Fitting a nanobody to a DUF1416 protein

The surface this nanobody covers is a patch of beta strands and neighbouring loops on a DUF1416 domain-containing protein from Actinomycetes. Every structure and binding outcome here is computed, and none comes from an experiment.

Target sequence: MTSPVANAAASCAAPDQSAPLPASVDLEKETVITGIVRTAEGEAVGGAYVRLLDGSGEFTAEVVTSPEGVFRFFAAPGSWTLRALSRFGNGELAVDATRGVNEVSFSVATA

Starting nanobody: EVQLVESGGGVVQPGGSLRLSCAASGFTSPPFIMYWYRQAAGIERELIASIDNNGKAEYVDSVKGRFTISRDNSENTMYLQMNSLRAEDTGLYYCAATAYDSSRGDLRKYWGQGTLVTVSS

In silico complex, binder last:
Amino acid sequence: MTSPVANAAASCAAPDQSAPLPASVDLEKETVITGIVRTAEGEAVGGAYVRLLDGSGEFTAEVVTSPEGVFRFFAAPGSWTLRALSRFGNGELAVDATRGVNEVSFSVATA
Amino acid sequence: EVQLVESGGGVVQPGGSLRLSCAASGFTSPPFIMYWYRQAAGIERELIASIDNNGKAEYVDSVKGRFTISRDNSENTMYLQMNSLRAEDTGLYYCAATAYDSSRGDLRKYWGQGTLVTVSS
């Protein structure tokens, strides 16, 4: 019986968003997807669930945005989809990530 | 040291114009998004405009058509052109910026101290 690993993957990929990264992380070799979830009016959305889906649409990881709306994933270079779920609605963004830092912003809205 | 310094505030008549500036210094790379907020007496601070590092601007409805946000990355400065000013535009105007913090590996938000705009007849 395999355990669900969503919390473990989020813990491994996105520790406390307010804490510094360990010194052992080499950002020149890592692919980092970081960004802000915002409302249509531009206000940051804290407590949003952000899912990282791979190129075939399969779930890879999930994190919760900081009070400033910030999220971070470590991922391989390639095509990804971010999907946000929040009390202000949902949103989706395709990201073509490259090695290094990939800064994105996307909004949530009711359908 | 990261700093955001606003300037250009003052007293102006209704219908008049002002141009605010926000000089950003101490950032290792250009801020990802820069913002203008305002705070009137007795009211919570509100976002009024933002502009990303590609120049895409967003506005709240109350200022659309009257205010224009712009950004000069070569001078690391953001501007707010305010036209057709009204008494309800009176308040303290803050610059803010979201920028990458390499020690944290994510984005952080930084604030200026504000510049006062008074619209009165």

Residues are numbered sequentially along each chain, not by an antibody scheme. In the binder's first recognition loop, CDR1, Phe32 lies against target Glu103, Val104 and Ser105, and Ile33 against target Arg38. That arginine also takes a hydrogen bond from Ser50 and a salt bridge from Glu58, both in CDR2. In CDR3, Tyr100 covers target Thr34 and Val101, while Leu107 lies across the strands. Each design mutates the best one so far, called the baseline.

For predicted binding, mutating Phe32 to Leu is beneficial. Leucine keeps the contacts with target Glu103, Val104 and Ser105. Binder Ile33 now reaches target Ile36, while binder Leu107 leaves target Glu103. The smaller side chain may let CDR1 settle more closely. This design becomes the baseline.

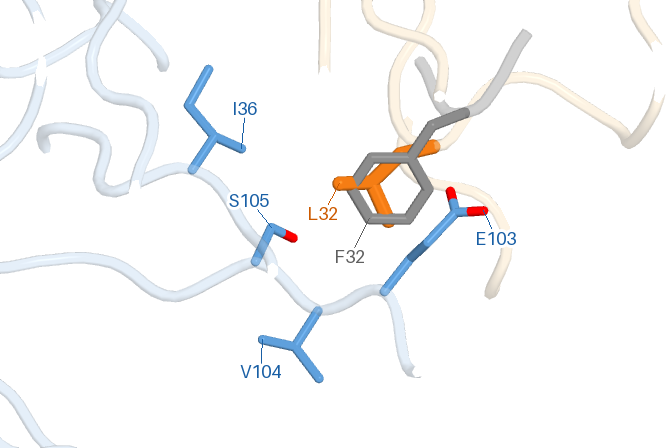
Phe32 to Leu, with the old side chain gray, the new one orange, and target Ile36, Glu103, Val104 and Ser105 blue. Each close-up shows one of several predicted models, with close polar atoms joined by dashes; a bond that most other predictions lack is treated as absent in the text.

Ile33 to Met is a large loss for predicted binding. Isoleucine rests against target Ile36 and Arg38, but with methionine no reliable complex emerges. Both are hydrophobic, so the compact, branched shape probably matters.

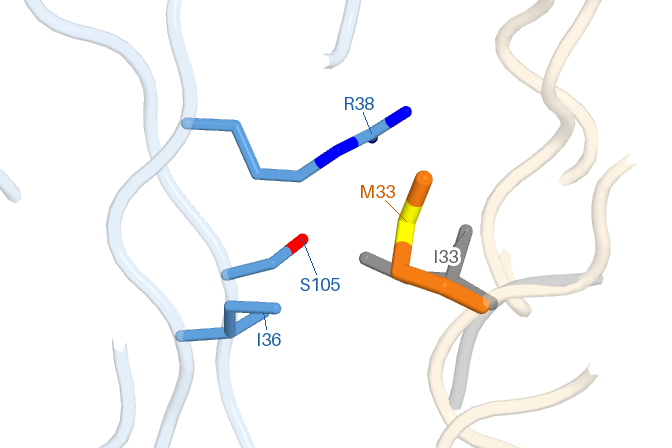
Ile33 to Met, overlaid on the baseline pose beside target Ile36, Arg38 and Ser105.

Relative to the baseline, Ile33 to Tyr is expected to bind far worse. The nanobody again has no dependable placement. An aromatic ring may be too bulky for the space beside target Ile36 and Arg38, and Ile33 stays.

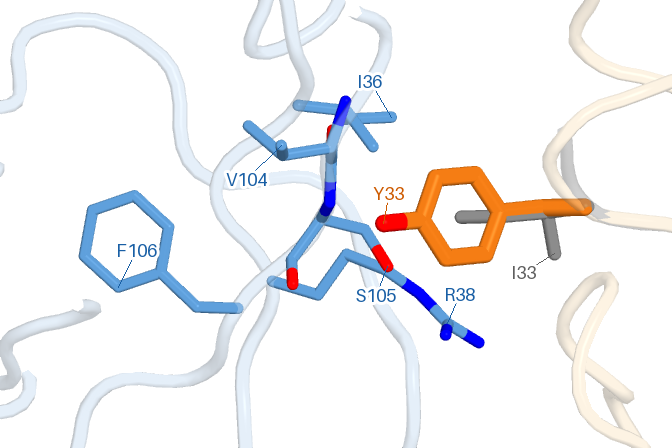
Ile33 to Tyr, overlaid on the baseline pose near target Ile36, Arg38 and Ser105.

Changing Leu32 back to Phe, with Arg104 to Lys in CDR3, hurts predicted binding badly. The binding mode becomes uncertain. Phe32 fitted in the starting design, and binder Arg104 only grazes target Leu21 and Arg72 in the baseline, so the contacts do not explain so large a drop.

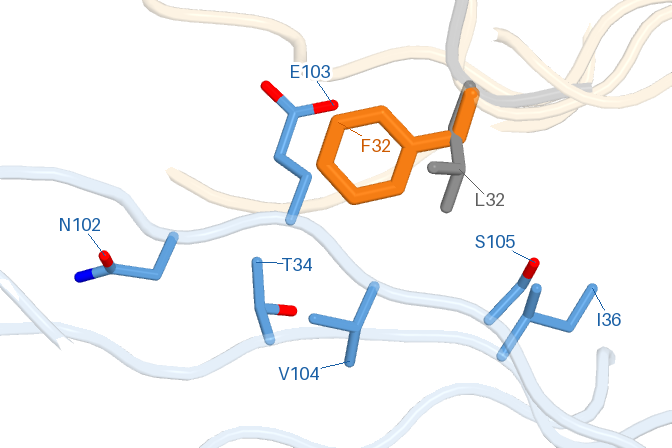
Leu32 to Phe, overlaid on the baseline pose by target Glu103, Val104 and Ser105.

The Leu32 to Arg variant is predicted to bind far worse. Arginine might seem a partner for target Glu103, yet no convincing complex forms. Leucine probably uses the nonpolar parts of that strand, which a long, charged side chain would cover poorly.

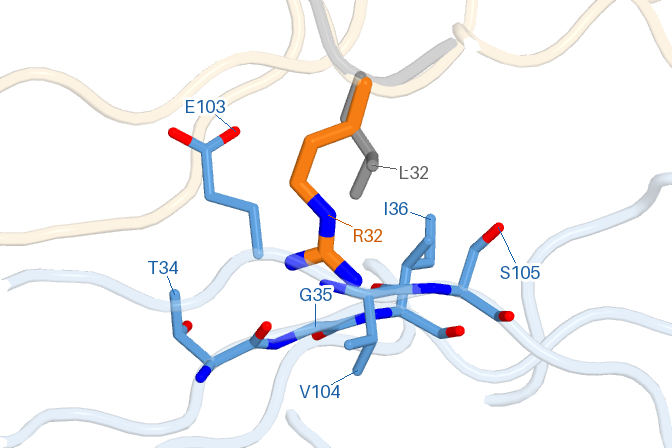
Leu32 to Arg, overlaid on the baseline pose by target Ile36, Glu103 and Val104.

With Ser102 to Tyr and Arg104 to Tyr in CDR3, variant and baseline are expected to bind about equally. Where serine only brushed target Leu27, Tyr102 lies against Leu27 and Val101. Tyr104 remains marginal, near target Pro20 and Leu21, and binder Ile33 loses target Ile36. Gain and loss may cancel, and neither mutation is kept.

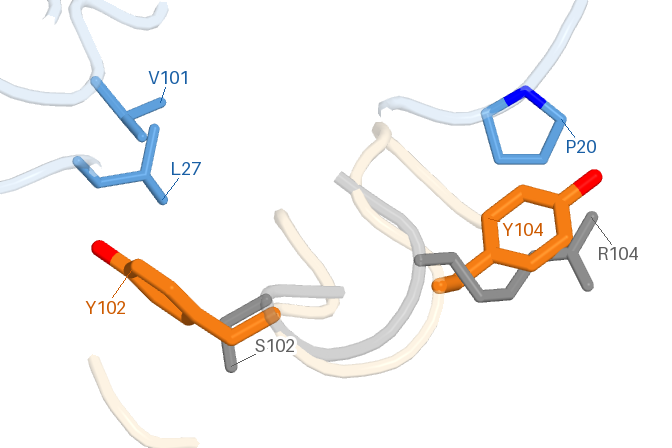
Ser102 to Tyr and Arg104 to Tyr, with target Pro20, Leu27 and Val101.

For modelled binding, Tyr100 to His is very harmful. Tyrosine covers target Thr34, Val101 and Glu103, whereas the histidine variant cannot be placed reliably. This patch seems to prefer a larger, less polar ring.

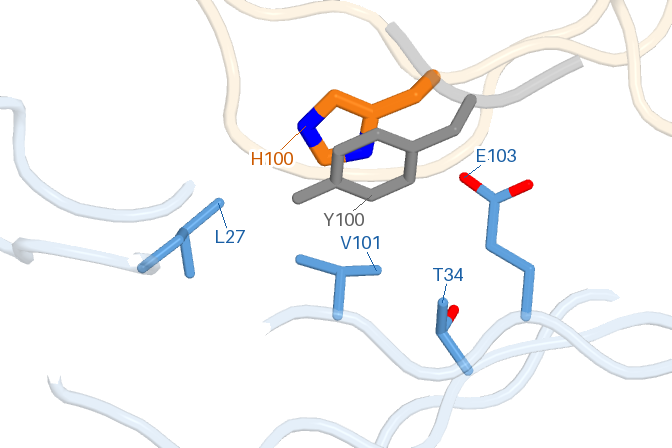
Tyr100 to His, with target Leu27, Thr34, Val101 and Glu103.

Ser50 to Glu is a large loss for computed binding. Serine hydrogen-bonds to target Arg38, and although glutamate offers the complementary charge, the complex becomes ill-defined. There may be room here only for a short side chain.

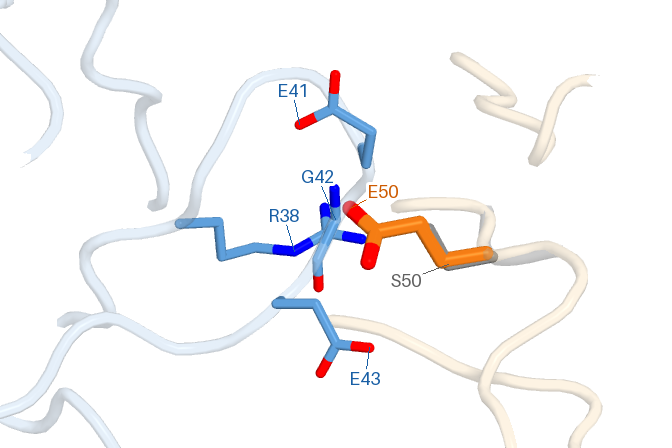
Ser50 to Glu, overlaid on the baseline pose near target Arg38, Glu41 and Glu43.

Against the baseline, a design combining Leu32 to Thr, Ile33 to Glu and Glu58 to Val is predicted to bind far worse. It finds no trustworthy orientation. By now binder Glu58 only skims target Ala40 and Glu41, so making the hydrophobic CDR1 pair polar is the likelier cause, though the effects cannot be separated.

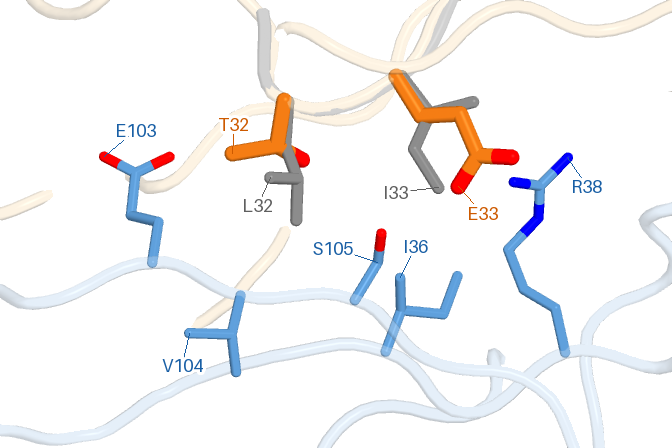
Leu32 to Thr and Ile33 to Glu, overlaid on the baseline pose by target Ile36, Arg38 and Glu103.

Changing Tyr100 to Phe and Ser102 to Tyr helps predicted binding. Phe100 keeps target Thr34 and Val101 and trades Glu103 for Leu27, while Tyr102 settles against Val101. Binder Asp106 also gains a salt bridge to target Arg72. The rings plausibly suit the hydrophobic patch, but share the credit. Both enter the baseline.

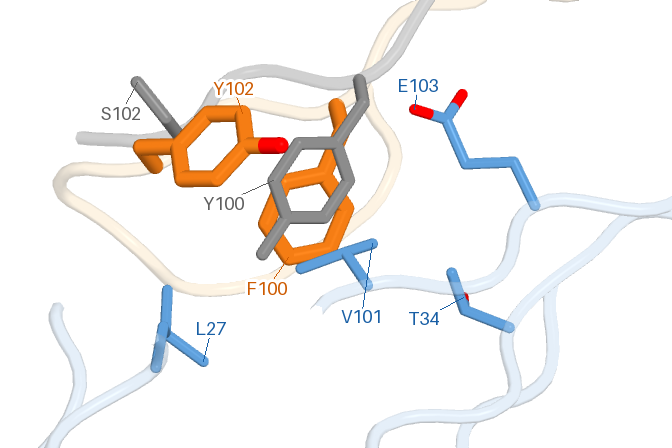
Tyr100 to Phe and Ser102 to Tyr, with target Leu27, Thr34 and Val101.

The variant with Phe100 to Tyr and Tyr102 to Thr is expected to bind worse. Tyr100 touches the same target residues as phenylalanine, but Thr102 gives up target Val101 and scarcely reaches Leu27. The salt bridge from binder Asp106 also disappears. Thinner coverage of the patch may be responsible, though the restored hydroxyl at 100 could contribute.

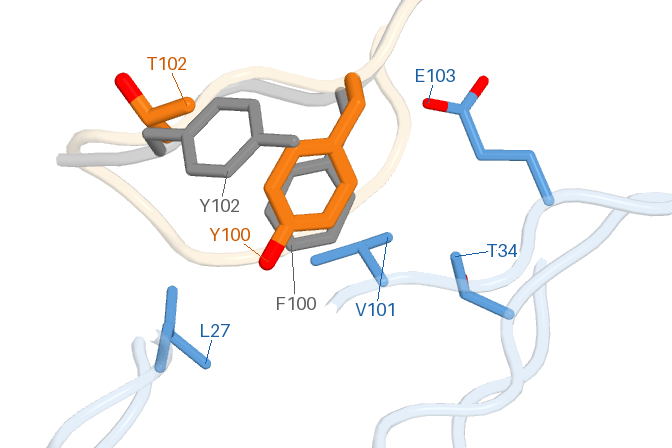
Phe100 to Tyr and Tyr102 to Thr, with target Leu27, Thr34 and Val101.

With Ser103 to Asp and Arg104 to Lys in CDR3, predicted binding about matches the baseline. Asp103 loses serine's faint contact with target Pro20 and Leu21. Arginine had lain against Pro20 and hydrogen-bonded to the backbone of target Ser18 and Leu21, whereas lysine only grazes Leu21 and Arg72. The salt bridge from binder Asp106 goes too. The contacts do not explain why this costs so little, or why Lys104 is tolerated this time. The baseline stands.

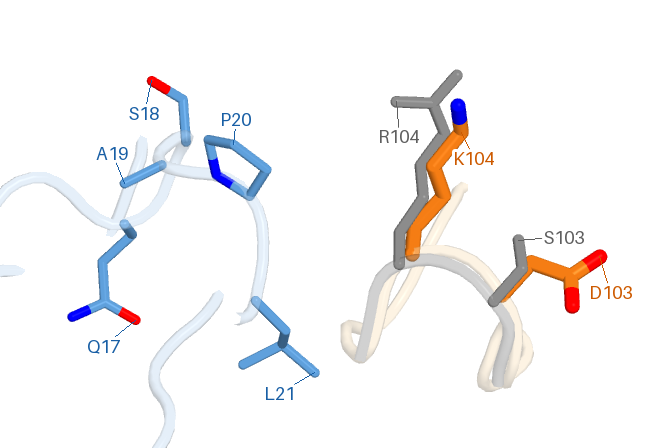
Ser103 to Asp and Arg104 to Lys, beside target Gln17 through Leu21.

For computed binding, Asp106 to Asn in CDR3 is beneficial. Aspartate touched target Pro15 and paired with Arg72, while asparagine instead hydrogen-bonds to the backbone of target Ser18. A neutral amide can donate hydrogen bonds and is cheaper to take out of water, which may outweigh the salt bridge. Asn106 is carried forward.

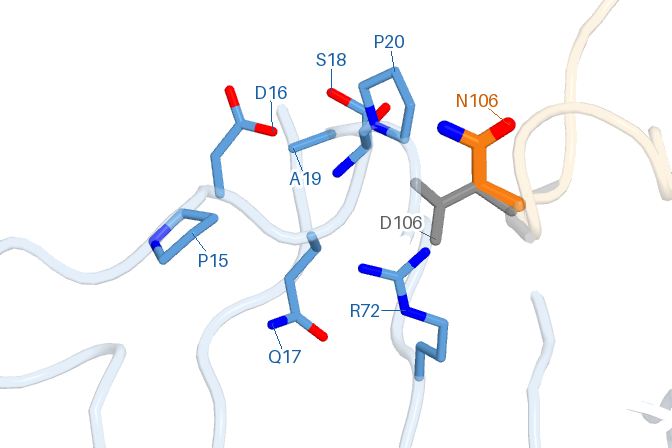
Asp106 to Asn, with target Pro15, Ser18 and Arg72.

Together, Ser29 to Gly, Glu58 to Leu and Arg104 to Ile are a gain for predicted binding. Gly29, in CDR1, drops a faint contact with target Glu103. Leu58 lies against target Ala40, Glu41 and Gly42, perhaps replacing charge repulsion with packing. Ile104 keeps target Pro20 and the backbone-to-backbone bond with Leu21, though both it and binder Asn106 lose their bonds to Ser18. Binder Ile33, Thr98 and Phe100 gain target Ser105, Ile36 and Glu103, respectively. No single mutation can be credited, and all three join the baseline.

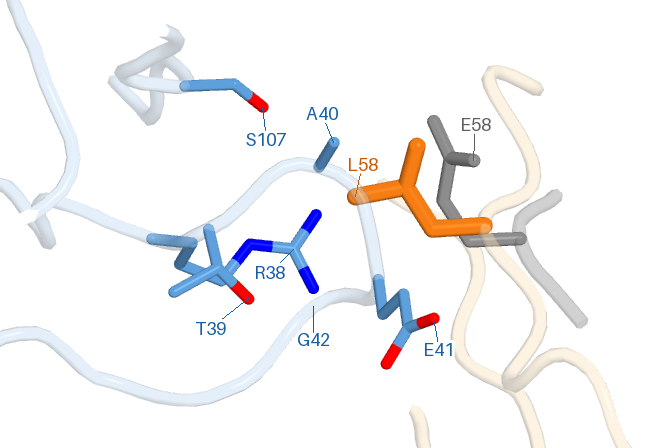
Glu58 to Leu, with target Arg38, Ala40, Glu41 and Gly42.

Relative to this baseline, Ser50 to Ile is expected to bind far worse. The nanobody no longer docks convincingly. Isoleucine's side chain cannot hydrogen-bond to target Arg38 as serine's does, and its bulk may crowd the site.

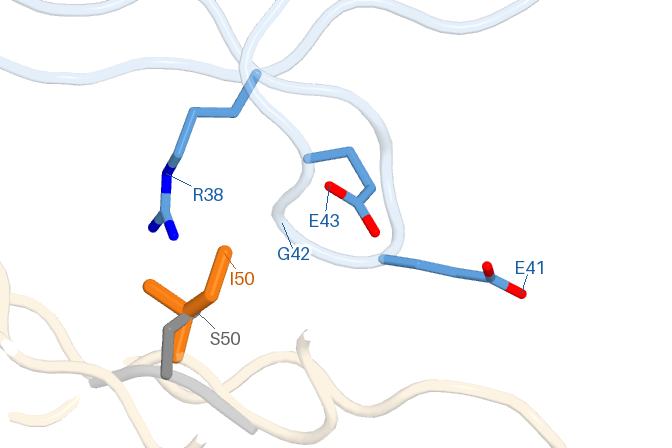
Ser50 to Ile, overlaid on the baseline pose near target Arg38, Glu41 and Glu43.

Changing Leu32 to Gly, Thr98 to Ala and Asn106 to Ile hurts modelled binding. Gly32 loses target Val104 and hardly reaches Glu103, while Ala98 only brushes target Ile36. Ile106 lies along target Ser18, Ala19 and Pro20, but lacks the bond that asparagine now makes to the Gln17 backbone. Binder Ile33, Leu58 and Phe100 also lose contacts. Trimming side chains over the strands may loosen the fit, although Ile106 could share the blame.

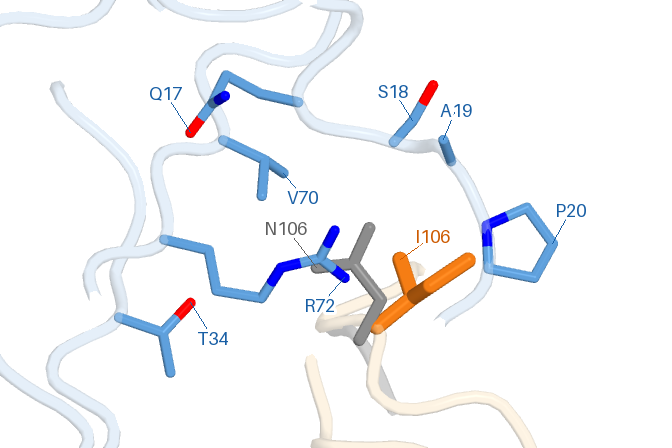
Asn106 to Ile, with target Gln17, Ser18, Ala19 and Pro20.

The variant with Leu58 to Glu, Thr98 to Leu and Ile104 to Arg is predicted to bind worse. Glu58 merely skims the target loop that leucine covered, while Leu98 and Arg104 keep their predecessors' contacts. Binder Asn106 shifts its hydrogen bonding from target Gln17 to Ser18 and Ala19, and binder Ile33 and Phe100 lose target Ser105 and Glu103, respectively. Returning an acid beside target Glu41 is a plausible cause, but it is not tested alone.

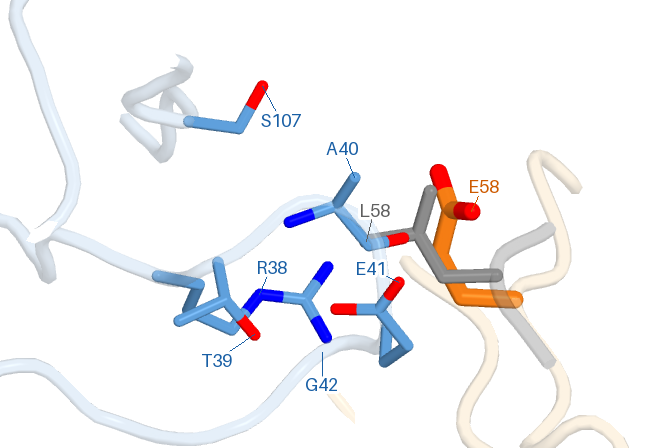
Leu58 to Glu, with target Ala40, Glu41 and Gly42.

With Tyr35 to Thr, Ser50 to Glu and Asn106 to Ser, computed binding is far weaker than the baseline's. Thr35, in CDR1, loses tyrosine's light touch on target Arg38, and Ser106 contacts target Ser18 without the bond to Gln17. Glu50 does form a salt bridge with Arg38, but binder Leu47 loses target Gly42 and Glu43, and binder Leu58 loses Ala40. The longer side chain at 50 may push that loop away, though the other mutations could contribute.

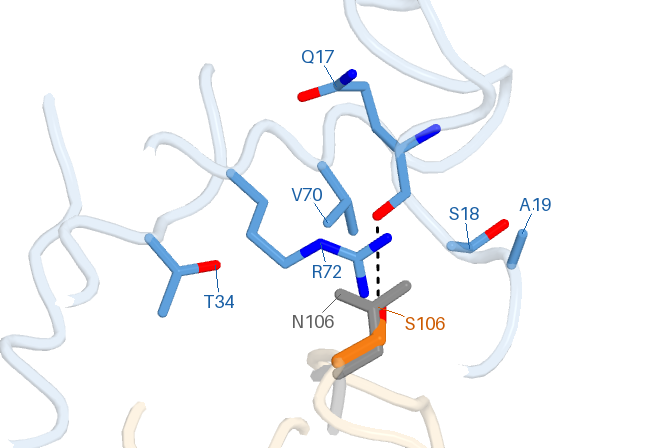
Asn106 to Ser, with target Gln17, Ser18 and Arg72.

For predicted binding, Ile33 to Lys is very harmful. Isoleucine sits among target Ile36, Arg38 and Ser105, and the lysine variant has no well-defined placement. It probably sacrifices a snug hydrophobic fit while setting a positive charge beside the arginine.

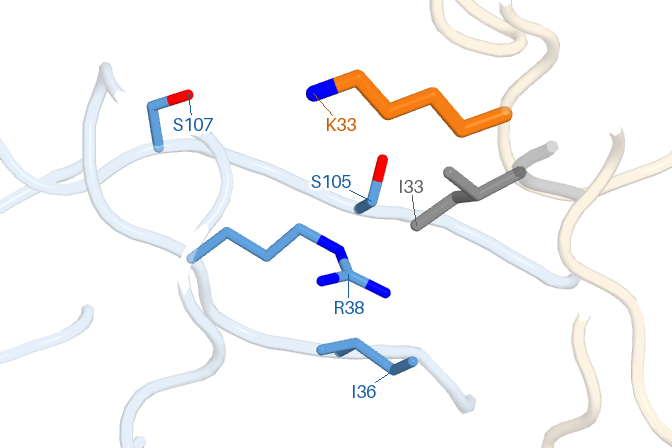
Ile33 to Lys, with target Ile36, Arg38 and Ser105.

The best design overall carries Ser29 to Gly, Phe32 to Leu, Glu58 to Leu, Tyr100 to Phe, Ser102 to Tyr, Arg104 to Ile and Asp106 to Asn. It is predicted to bind far better than the start, with a confidently modelled interface.

Final sequence: EVQLVESGGGVVQPGGSLRLSCAASGFTGPPLIMYWYRQAAGIERELIASIDNNGKALYVDSVKGRFTISRDNSENTMYLQMNSLRAEDTGLYYCAATAFDYSIGNLRKYWGQGTLVTVSS

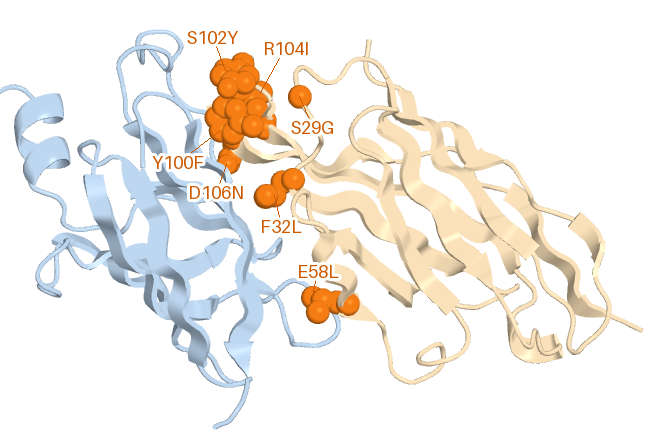
The final complex, with the target pale blue, the binder pale orange and side chains that differ from the start as orange spheres.

The predictions favor well-fitted hydrophobic side chains over this target's strands. On the binder, that means leucine at 32 against target Glu103 and Val104, isoleucine at 33 against target Ile36 and Arg38, and the aromatic pair Phe100 and Tyr102 over target Leu27 and Val101, with binder Thr98 and Leu107 completing the cover. They favor neutral hydrogen-bonding partners too: a small serine at 50 for target Arg38, and asparagine at 106 for the backbone around target Gln17. Binder Leu47 and Leu58 cover the target loop from Ala40 to Glu43, although the evidence for Leu58 comes only from combined mutations. Binder position 104 appears more tolerant, depending on its context.

The predictions disfavor methionine, tyrosine or a charge at binder position 33, arginine at 32, histidine at 100 and larger side chains at 50. They also warn against adding a charge merely because the target has an opposite one nearby, since on this surface fit appears to matter more.